Substitutions in a minibinder against endoribonuclease YbeY

The site on endoribonuclease YbeY from Anaplasmataceae posed a problem of mixed chemistry. Aromatic and aliphatic side chains lay among glutamates, across strands, a helix and nearby loops, so a binder had to cover nonpolar surface while leaving polar groups with partners or access to water.

Target sequence: MIEVNIHTRGWYKLVGKPKTSAKRVIRFCLSELDITKYDPKVFVVLANDALLLELNSQYRGIHKATNVLSFSYEKLSPGCCLGEIYLSMERIAEESLEMDVAVRSHFFHMLIHGMLHILGYDHEEPEEAITMQALEVGLLAKLGIRNPYVPRET

Starting binder, 63 residues: MEKLHKRFSRLFLKELLKLFEEYGGPYIAEFFILFVKHHKDAENFSDEELVEKAKEFYKKVAQ

Modelled complex:
């Protein structure tokens, strides 16, 4: 079961069909990682800087908004509640402009990033970051999205 | 906060999912923040007290 909450209505103007798109990307991740058979519960909250600032401050002690926060609850097992993914509308919009990428592509990237986090992937250490980024790049490529970690050539 | 969040999630996860289906409202991470702001002494609750107070408060914030 994948539930998506539009916490912040501005999401409807940021991306087309934000609920449908988020559900499709999460289902895609589950399928590609061969974990659909567990029917895990995943919750996505399409929110804003105010909520992510509050969560980042309270859970991480970092007093600024961030683009995505993930919370893992149960280990992968049949019918488990895997976790929650919170995204900031403003961070994704601003970062898309800074990176010169489509907002939809960056939105999908942040969903995949959050999904890998709730599955236990991490980027605190260099070796972990390489592994996680390789998975992100591979999943994005199957969605037709260019590797976000390689500078664009004109 | 991390220890209390883990304890809270372990004890309340299944009940919260049931309450969410009935009332709507926030998911675990957001609800936990609201809960600890409301119950500043939550670290001192027994397991039973924690669950009971959380159920009561969830219904209030979900309206």
């Amino acid at each position: 079961m994948i539930e998506v909450n539009i916490h912040t209505r501005g999401w409807y103007k940021l991306v087309g069909k934000p609920k449908t798109s988020a559900k499709r990307v999460i289902r895609f991740c589950l399928s590609e990682l061969d974990i659909t058979k567990y029917d895990p519960k995943v919750f996505v909250v399409l929110a804003n800087d105010a909520l992510l600032l509050e969560l980042n401050s309270q859970y991480r002690g970092i007093h600024k908004a961030t683009n995505v926060l993930s919370f893992s609850y149960e280990k992968l097992s049949p019918g488990c509640c895997l976790g929650e993914i919170y995204l900031s509308m403003e961070r994704i919009a601003e970062e898309s402009l800074e990176m010169d990428v489509a907002v939809r592509s960056h939105f999908f990237h942040m969903l995949i990033h959050g999904m890998l986090h709730i599955l236990g992937y991490d980027h605190e250490e260099p070796e972990e970051a390489i592994t996680m980024q390789a998975l992100e790049v591979g999943l994005l490529a199957k969605l037709g999205i260019r590797n976000p970690y390689v500078p664009r050539e004109t | 906060m991390e220890k209390l969040h883990k304890r809270f999630s372990r004890l309340f996860l299944k009940e919260l999912l049931k309450l969410f289906e009935e009332y709507g409202g926030p998911y675990i991470a957001e609800f936990f923040i609201l809960f600890v702001k409301h119950h500043k002494d939550a670290e001192n609750f027994s397991d039973e007290e924690l669950v009971e107070k959380a159920k009561e408060f969830y219904k209030k914030v979900a309206q």

All structures and binding effects here were model predictions, and experiments might show something different.

At the start, the binder's first helix ran past target Tyr59, Tyr73, Cys81 and Phe43. Binder Tyr27, in the following loop, lay on the target's strands, and the beginning of the second helix made backbone hydrogen bonds to target Tyr59, Tyr73, Glu84 and Tyr86. A script chose the substitutions, and each candidate was built on and compared with the incumbent, the best design up to that point.

1. H5W with A29N seemed to hurt predicted binding severely. Binder His5, in the first helix, had rested on target Tyr59, while binder Ala29, early in the second helix, had nestled among target Tyr59, Phe71 and Tyr86. The candidate could not be placed reliably on the target. Crowding at position 29 was a plausible cause, but either substitution could have contributed.

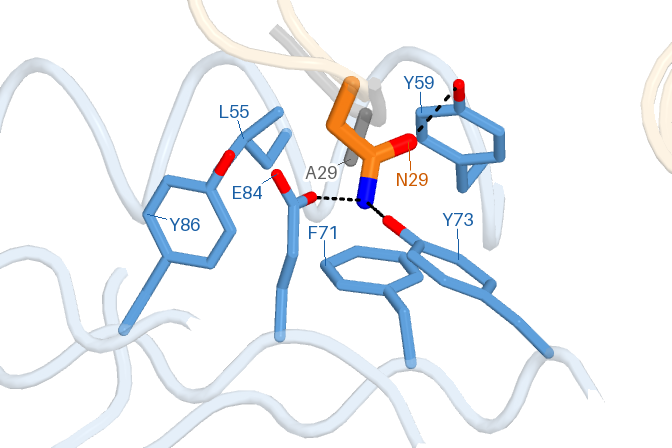
Binder A29N is shown with the old side chain in gray, the new one in orange and target residues, including Tyr59, Phe71 and Tyr86, in blue. Each close-up shows one of several predicted models, with close polar atoms joined by dashes; the description keeps to bonds found in a majority of the models.

2. It seemed that Y27R and E30D, placed in the incumbent, were unfavorable to modelled binding. The loop arginine kept tyrosine's contacts with target Asn5 and Val45 but lost Phe43 and Glu84, and binder Pro26 took up contact with Phe43. In the second helix, Asp30 preserved glutamate's interactions and added packing against target Tyr86. Loss of the aromatic ring may have been the cost, though it was not isolated.

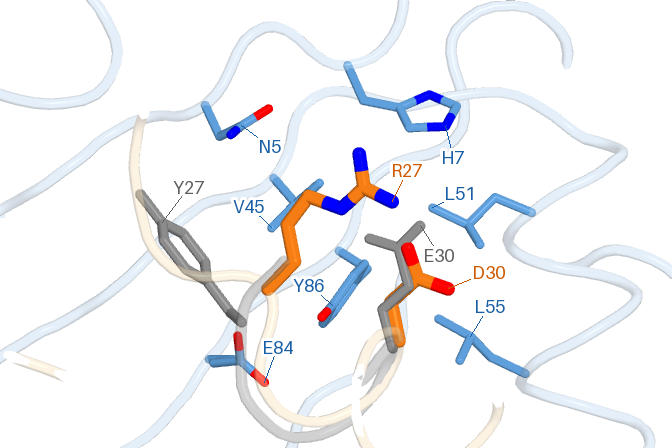
Binder Y27R and E30D are shown with target Asn5, Val45, Leu51, Glu84 and Tyr86.

3. With A29S, the predicted association with the target deteriorated. Serine retained alanine's packing and formed side-chain hydrogen bonds to target Tyr73 and Glu84, but the backbone bond to Tyr73 disappeared. A hydroxyl must shed water to enter an enclosed site, and the new bonds perhaps failed to repay that cost.

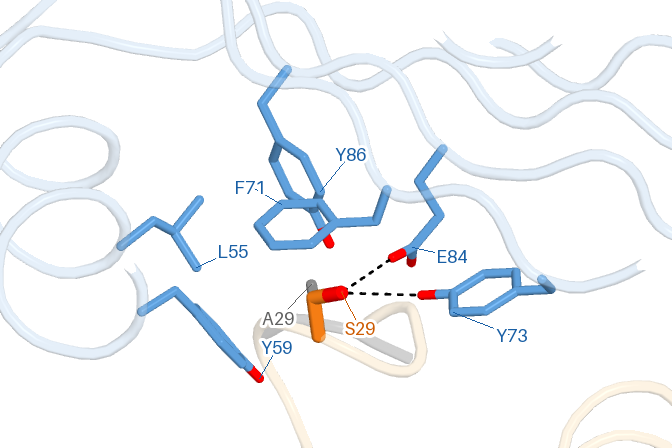
Binder A29S is shown among target Tyr59, Phe71, Tyr73, Glu84 and Tyr86.

4. The computed interface for E30S with F32Y was worse than the incumbent's. In the second helix, Ser30 added a hydrogen bond to target Tyr86 but gave up Leu51, and Tyr32 lost phenylalanine's hold on target Tyr59. The binder shifted, its His5 moving from target Tyr59 to Tyr73. Lost nonpolar packing at either position might have loosened the original arrangement.

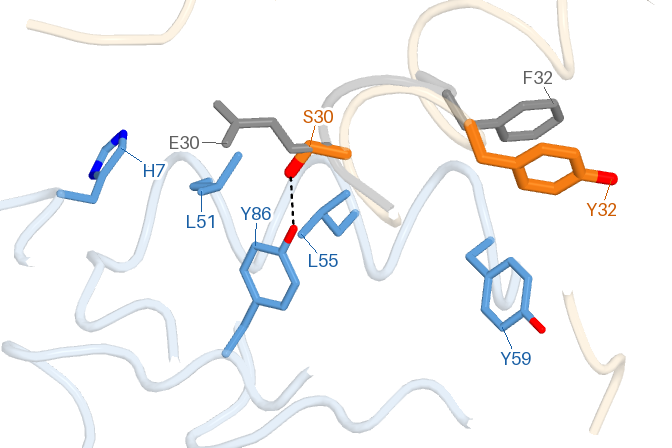
Binder E30S and F32Y are shown with target Leu51, Tyr59 and Tyr86.

5. The candidate carrying I28T and A29Y fell far below the incumbent in predicted binding. Binder Ile28, at the head of the second helix, had touched target Tyr73 and bonded through its backbone to Glu84. No dependable complex emerged afterward. A tyrosine ring probably could not fit alanine's space, although the more polar threonine might also have mattered.

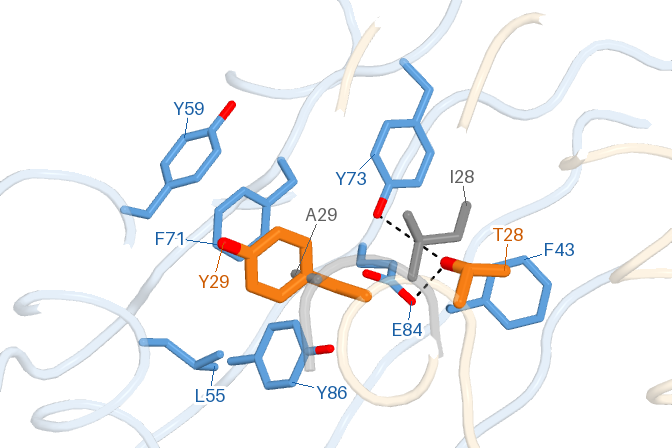
Binder I28T and A29Y are shown with target Tyr59, Phe71, Tyr73 and Glu84.

6. H5I with Y27E appeared to do great harm to modelled binding. The binder's placement became too uncertain for new contacts to be read. Glutamate removed the ring that had covered target Phe43 and Val45, and could have been repelled by target Glu84. Its effect could not be separated from that of replacing binder His5 beside target Tyr59.

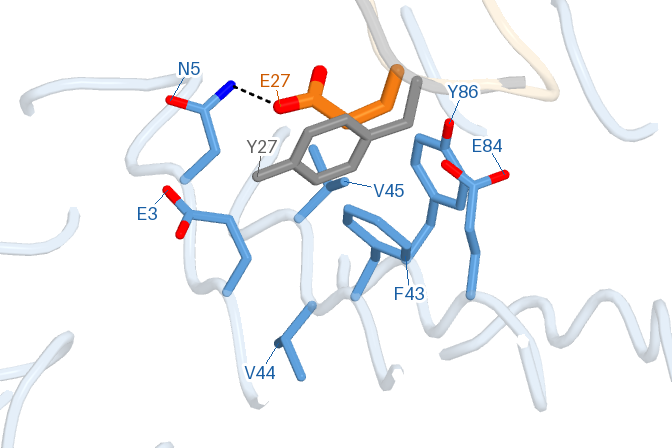
Binder Y27E is shown with target Glu3, Asn5, Phe43, Val45 and Glu84.

7. Placed in the incumbent, I28L and I33V seemed favorable to predicted binding. Both second-helix positions kept their partners: target Tyr73 and Glu84 for Leu28, and target Glu54, Gln58 and Tyr59 for Val33. Binder Leu13 replaced binder Ser9 against target Tyr73. The reshaped aliphatic side chains may have fitted more comfortably, but the contacts offered no clear explanation. Both substitutions were carried forward.

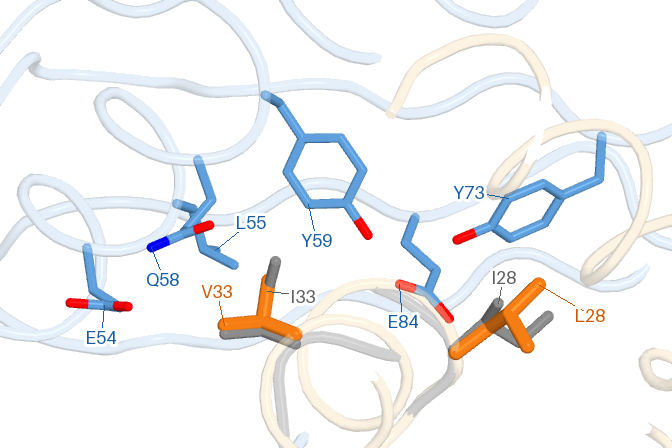
Binder I28L and I33V are shown with target Glu54, Gln58, Tyr59, Tyr73 and Glu84.

8. With Y27V and L28Y, the modelled association weakened. Binder Val27 touched target Phe43, Glu84 and now Tyr86, but no longer reached Asn5 or Val45. Binder Tyr28 kept leucine's partners. Elsewhere, binder Phe20 met target Glu3, and binder Leu13 left target Glu74. Shorter reach at position 27 and extra bulk at 28 were both possible causes.

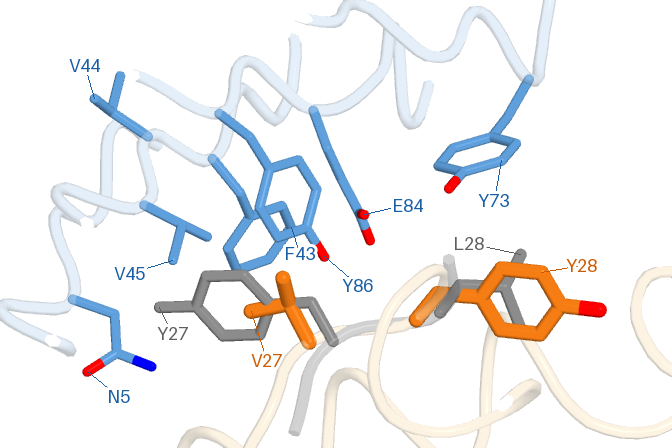
Binder Y27V and L28Y are shown with target Phe43, Val45, Tyr73, Glu84 and Tyr86.

9. The predicted interface for F20K was far better than the incumbent's. Neither phenylalanine nor lysine at this first-helix position made lasting contact with the target. However, binder Tyr27 gained a hydrogen bond to target Glu3 and binder Ser9 returned to target Tyr73, while binder Leu17 left target Lys41. The benefit was presumably indirect, perhaps from a better-seated loop or a more complementary charge. F20K joined the incumbent.

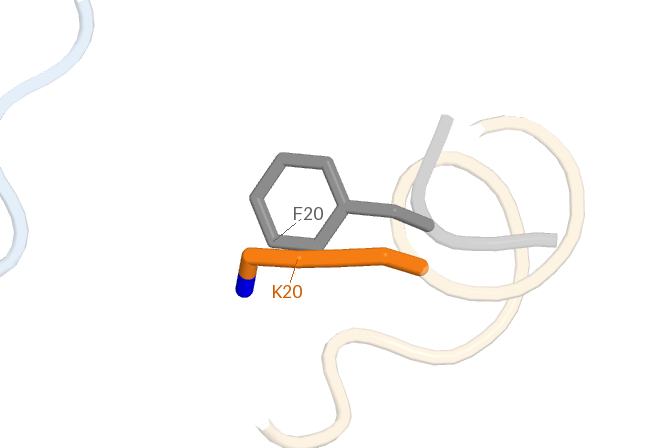
Binder F20K is shown alone, with no target residue close enough to be drawn.

10. The A29V candidate greatly underperformed the incumbent in computed binding. Valine added packing against target Leu55 and Glu84, but the backbone hydrogen bonds to target Tyr59 and Tyr73 were lost. Its branched side chain probably held the helix away from those partners, suggesting that size mattered here even for a nonpolar residue.

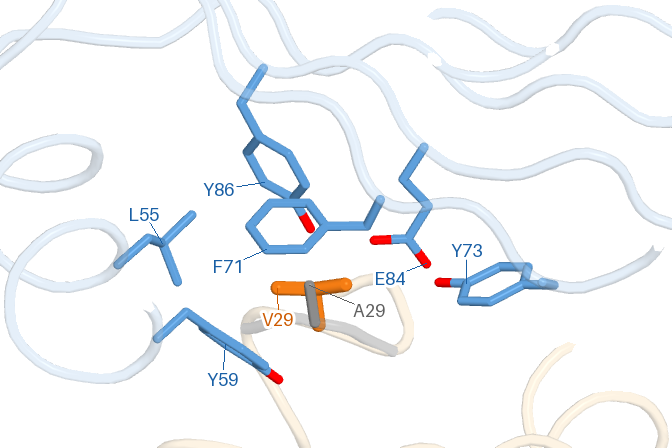
Binder A29V is shown with target Leu55, Tyr59, Tyr73 and Glu84.

11. L28Y seemed to hurt predicted binding badly. Tyrosine kept leucine's contact with target Tyr73 and the backbone bond to Glu84, yet binder Met1, Ser9 and Leu13 parted from target Gln58, Tyr73 and Glu74, respectively. The larger ring may have displaced the first helix, so that its cost appeared away from the substituted position.

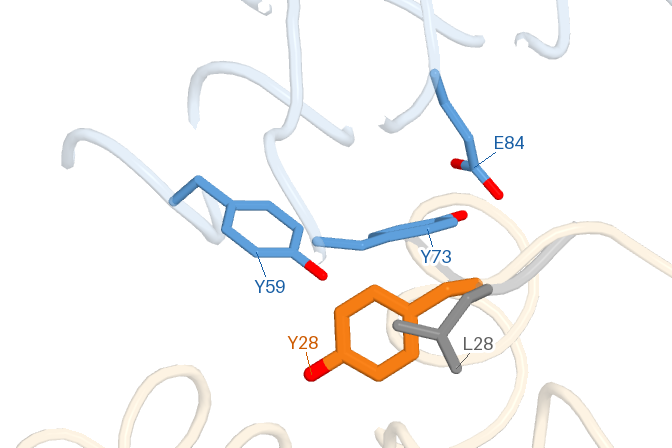
Binder L28Y is shown with target Tyr59, Tyr73 and Glu84.

12. It seemed that H5Y and Y27A together were highly unfavorable to modelled binding. Binder Tyr5 kept target Tyr59, reached Phe71 and hydrogen-bonded to Tyr73. Binder Ala27 retained only target Glu84, losing Glu3, Asn5, Phe43 and Val45. Binder Lys20 took up a salt bridge to target Glu3 and contact with Phe43. These gains apparently could not replace the loop's ring, though H5Y might have carried its own penalty.

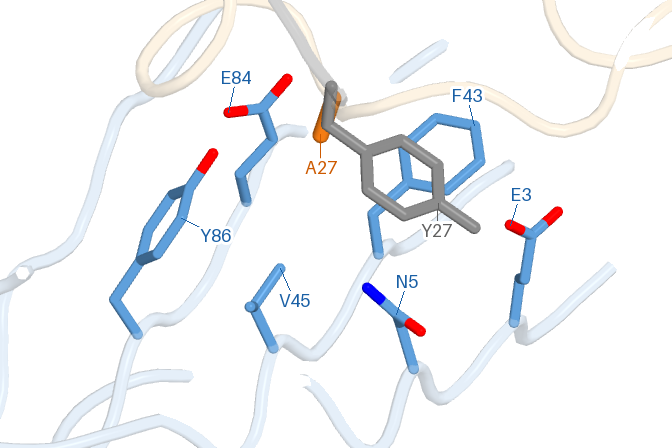
Binder Y27A is shown with target Glu3, Asn5, Phe43, Val45 and Glu84.

13. With L17K and F32A, the predicted association deteriorated sharply. In the first helix, Lys17 touched target Cys81 where leucine had touched Phe43. Binder Ala32 only grazed target Tyr59, which phenylalanine had leaned against. Binder Met1 and His5 gained interactions with that tyrosine, but binder Ala29 lost its backbone bond to target Tyr73. Thinner hydrophobic cover at either substituted position was a plausible explanation.

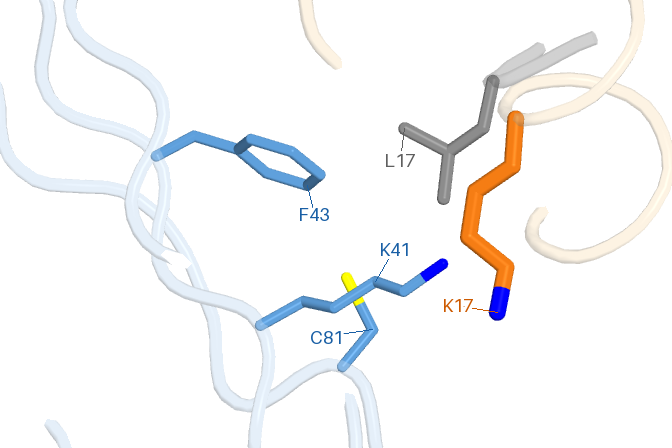
Binder L17K is shown with target Lys41, Phe43 and Cys81.

14. The computed interface for A29D was far worse than the incumbent's. No trustworthy bound arrangement was obtained. Aspartate would have pushed a larger, negatively charged group into alanine's aromatic enclosure beside target Glu84, probably combining crowding, loss of hydration and repulsion.

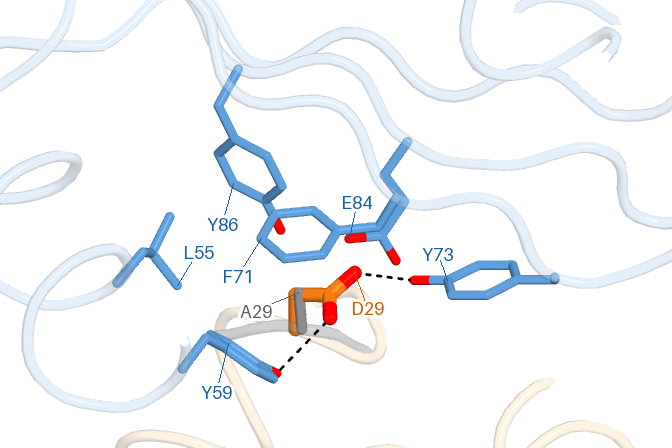
Binder A29D is shown among target Tyr59, Phe71, Glu84 and Tyr86.

15. The candidate with M1Q and L28F trailed the incumbent by a wide margin in predicted binding. At the binder's amino terminus, glutamine lost methionine's contact with target Gln58. Binder Phe28 kept leucine's partners, but binder Ser9 and Leu13 again parted from target Tyr73 and Glu74. The resemblance to L28Y suggested that ring bulk was the difficulty, with or without a hydroxyl, although M1Q could have contributed.

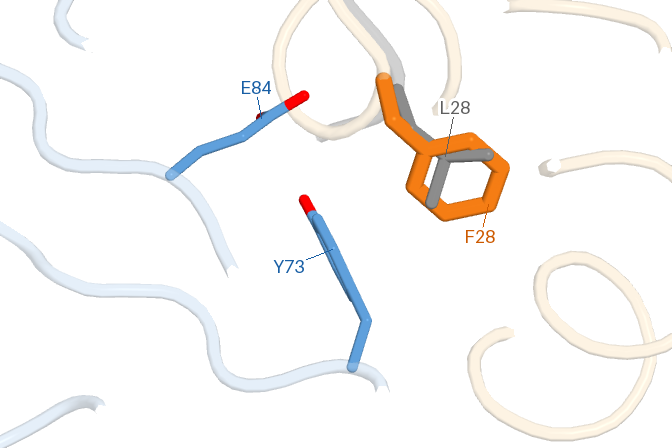
Binder L28F is shown with target Tyr73 and Glu84.

16. E30W with K37R appeared to hurt modelled binding. In the second helix, Trp30 kept target Leu51 and the backbone bond to Tyr86 while spreading over Glu54, Leu55 and Tyr86. Farther along, Arg37 preserved lysine's salt bridge to target Glu54, but binder Val33 lost contact with that residue. The indole may have crowded its neighbor, though the effects of the substitutions were not separated.

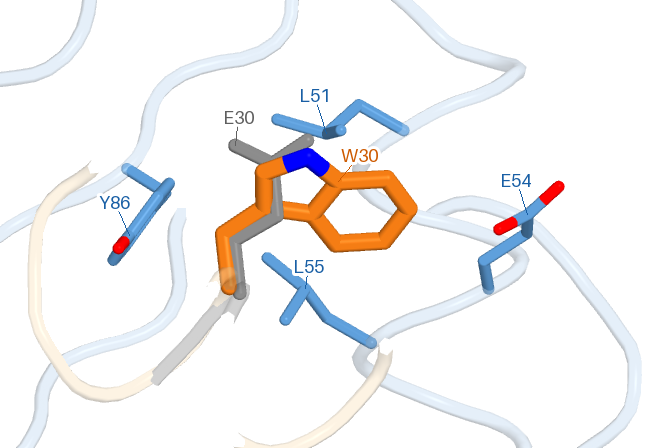
Binder E30W is shown with target Leu51, Glu54, Leu55 and Tyr86.

17. Placed in the incumbent, S9F and L16W seemed favorable to predicted binding. Both lay in the first helix. Phe9 kept serine's contact with target Tyr73 and extended to Tyr59, while Trp16 reached target Phe43 from a position that had lacked a stable partner. Among other changes, binder Lys20 formed a salt bridge to target Glu3, and binder Met1 left target Gln58. Added aromatic packing probably helped, but neither substitution could be credited alone. Both were kept.

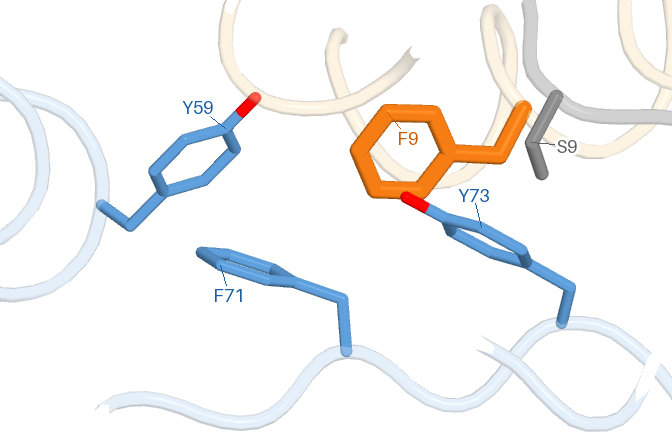
Binder S9F is shown with target Tyr59, Phe71 and Tyr73.

Candidate 17 was the best design overall. It carried S9F, L16W, F20K, I28L and I33V, had a confidently modelled interface, and was predicted to bind far better than the starting binder.

Final sequence: MEKLHKRFFRLFLKEWLKLKEEYGGPYLAEFFVLFVKHHKDAENFSDEELVEKAKEFYKKVAQ

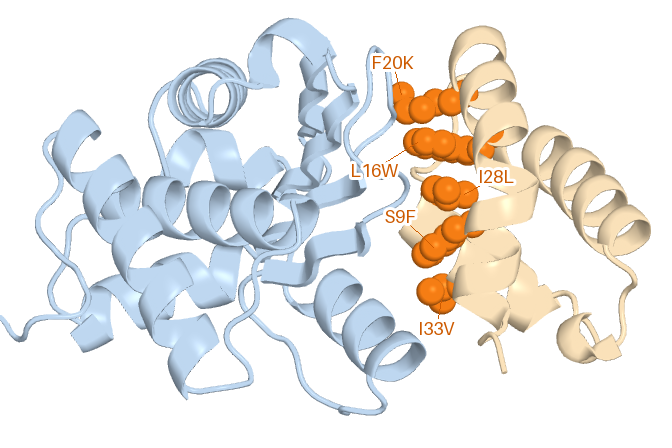
The whole final complex is shown with the target in pale blue, the binder in pale orange and the side chains that differ from the start as orange spheres.

Taken together, the predictions favored a closely seated start to the binder's second helix, with the backbone of positions 28 to 30 bonded to target Tyr59, Tyr73, Glu84 and Tyr86. Alanine was preferred at binder position 29, where serine, valine and aspartate each did worse alone, and leucine was preferred to a ring at 28. Paired substitutions also supported keeping binder Tyr27 over the target's strands, Glu30 against target Leu51, Phe32 against target Tyr59 and Leu17 against target Phe43. Aliphatic Val33 and cationic Lys37 of the binder completed the contact with the target's helix.

Along the binder's first helix, the predictions favored the aromatic pair Phe9 and Trp16 facing the target's rings, and lysine over phenylalanine at position 20, near target Glu3. They argued against added bulk or polarity at binder position 29, aromatic side chains at 28 and, less directly, removal of the rings at 27 and 32. Extra side-chain contacts were not favored when they came at the expense of the second helix's backbone hydrogen bonds.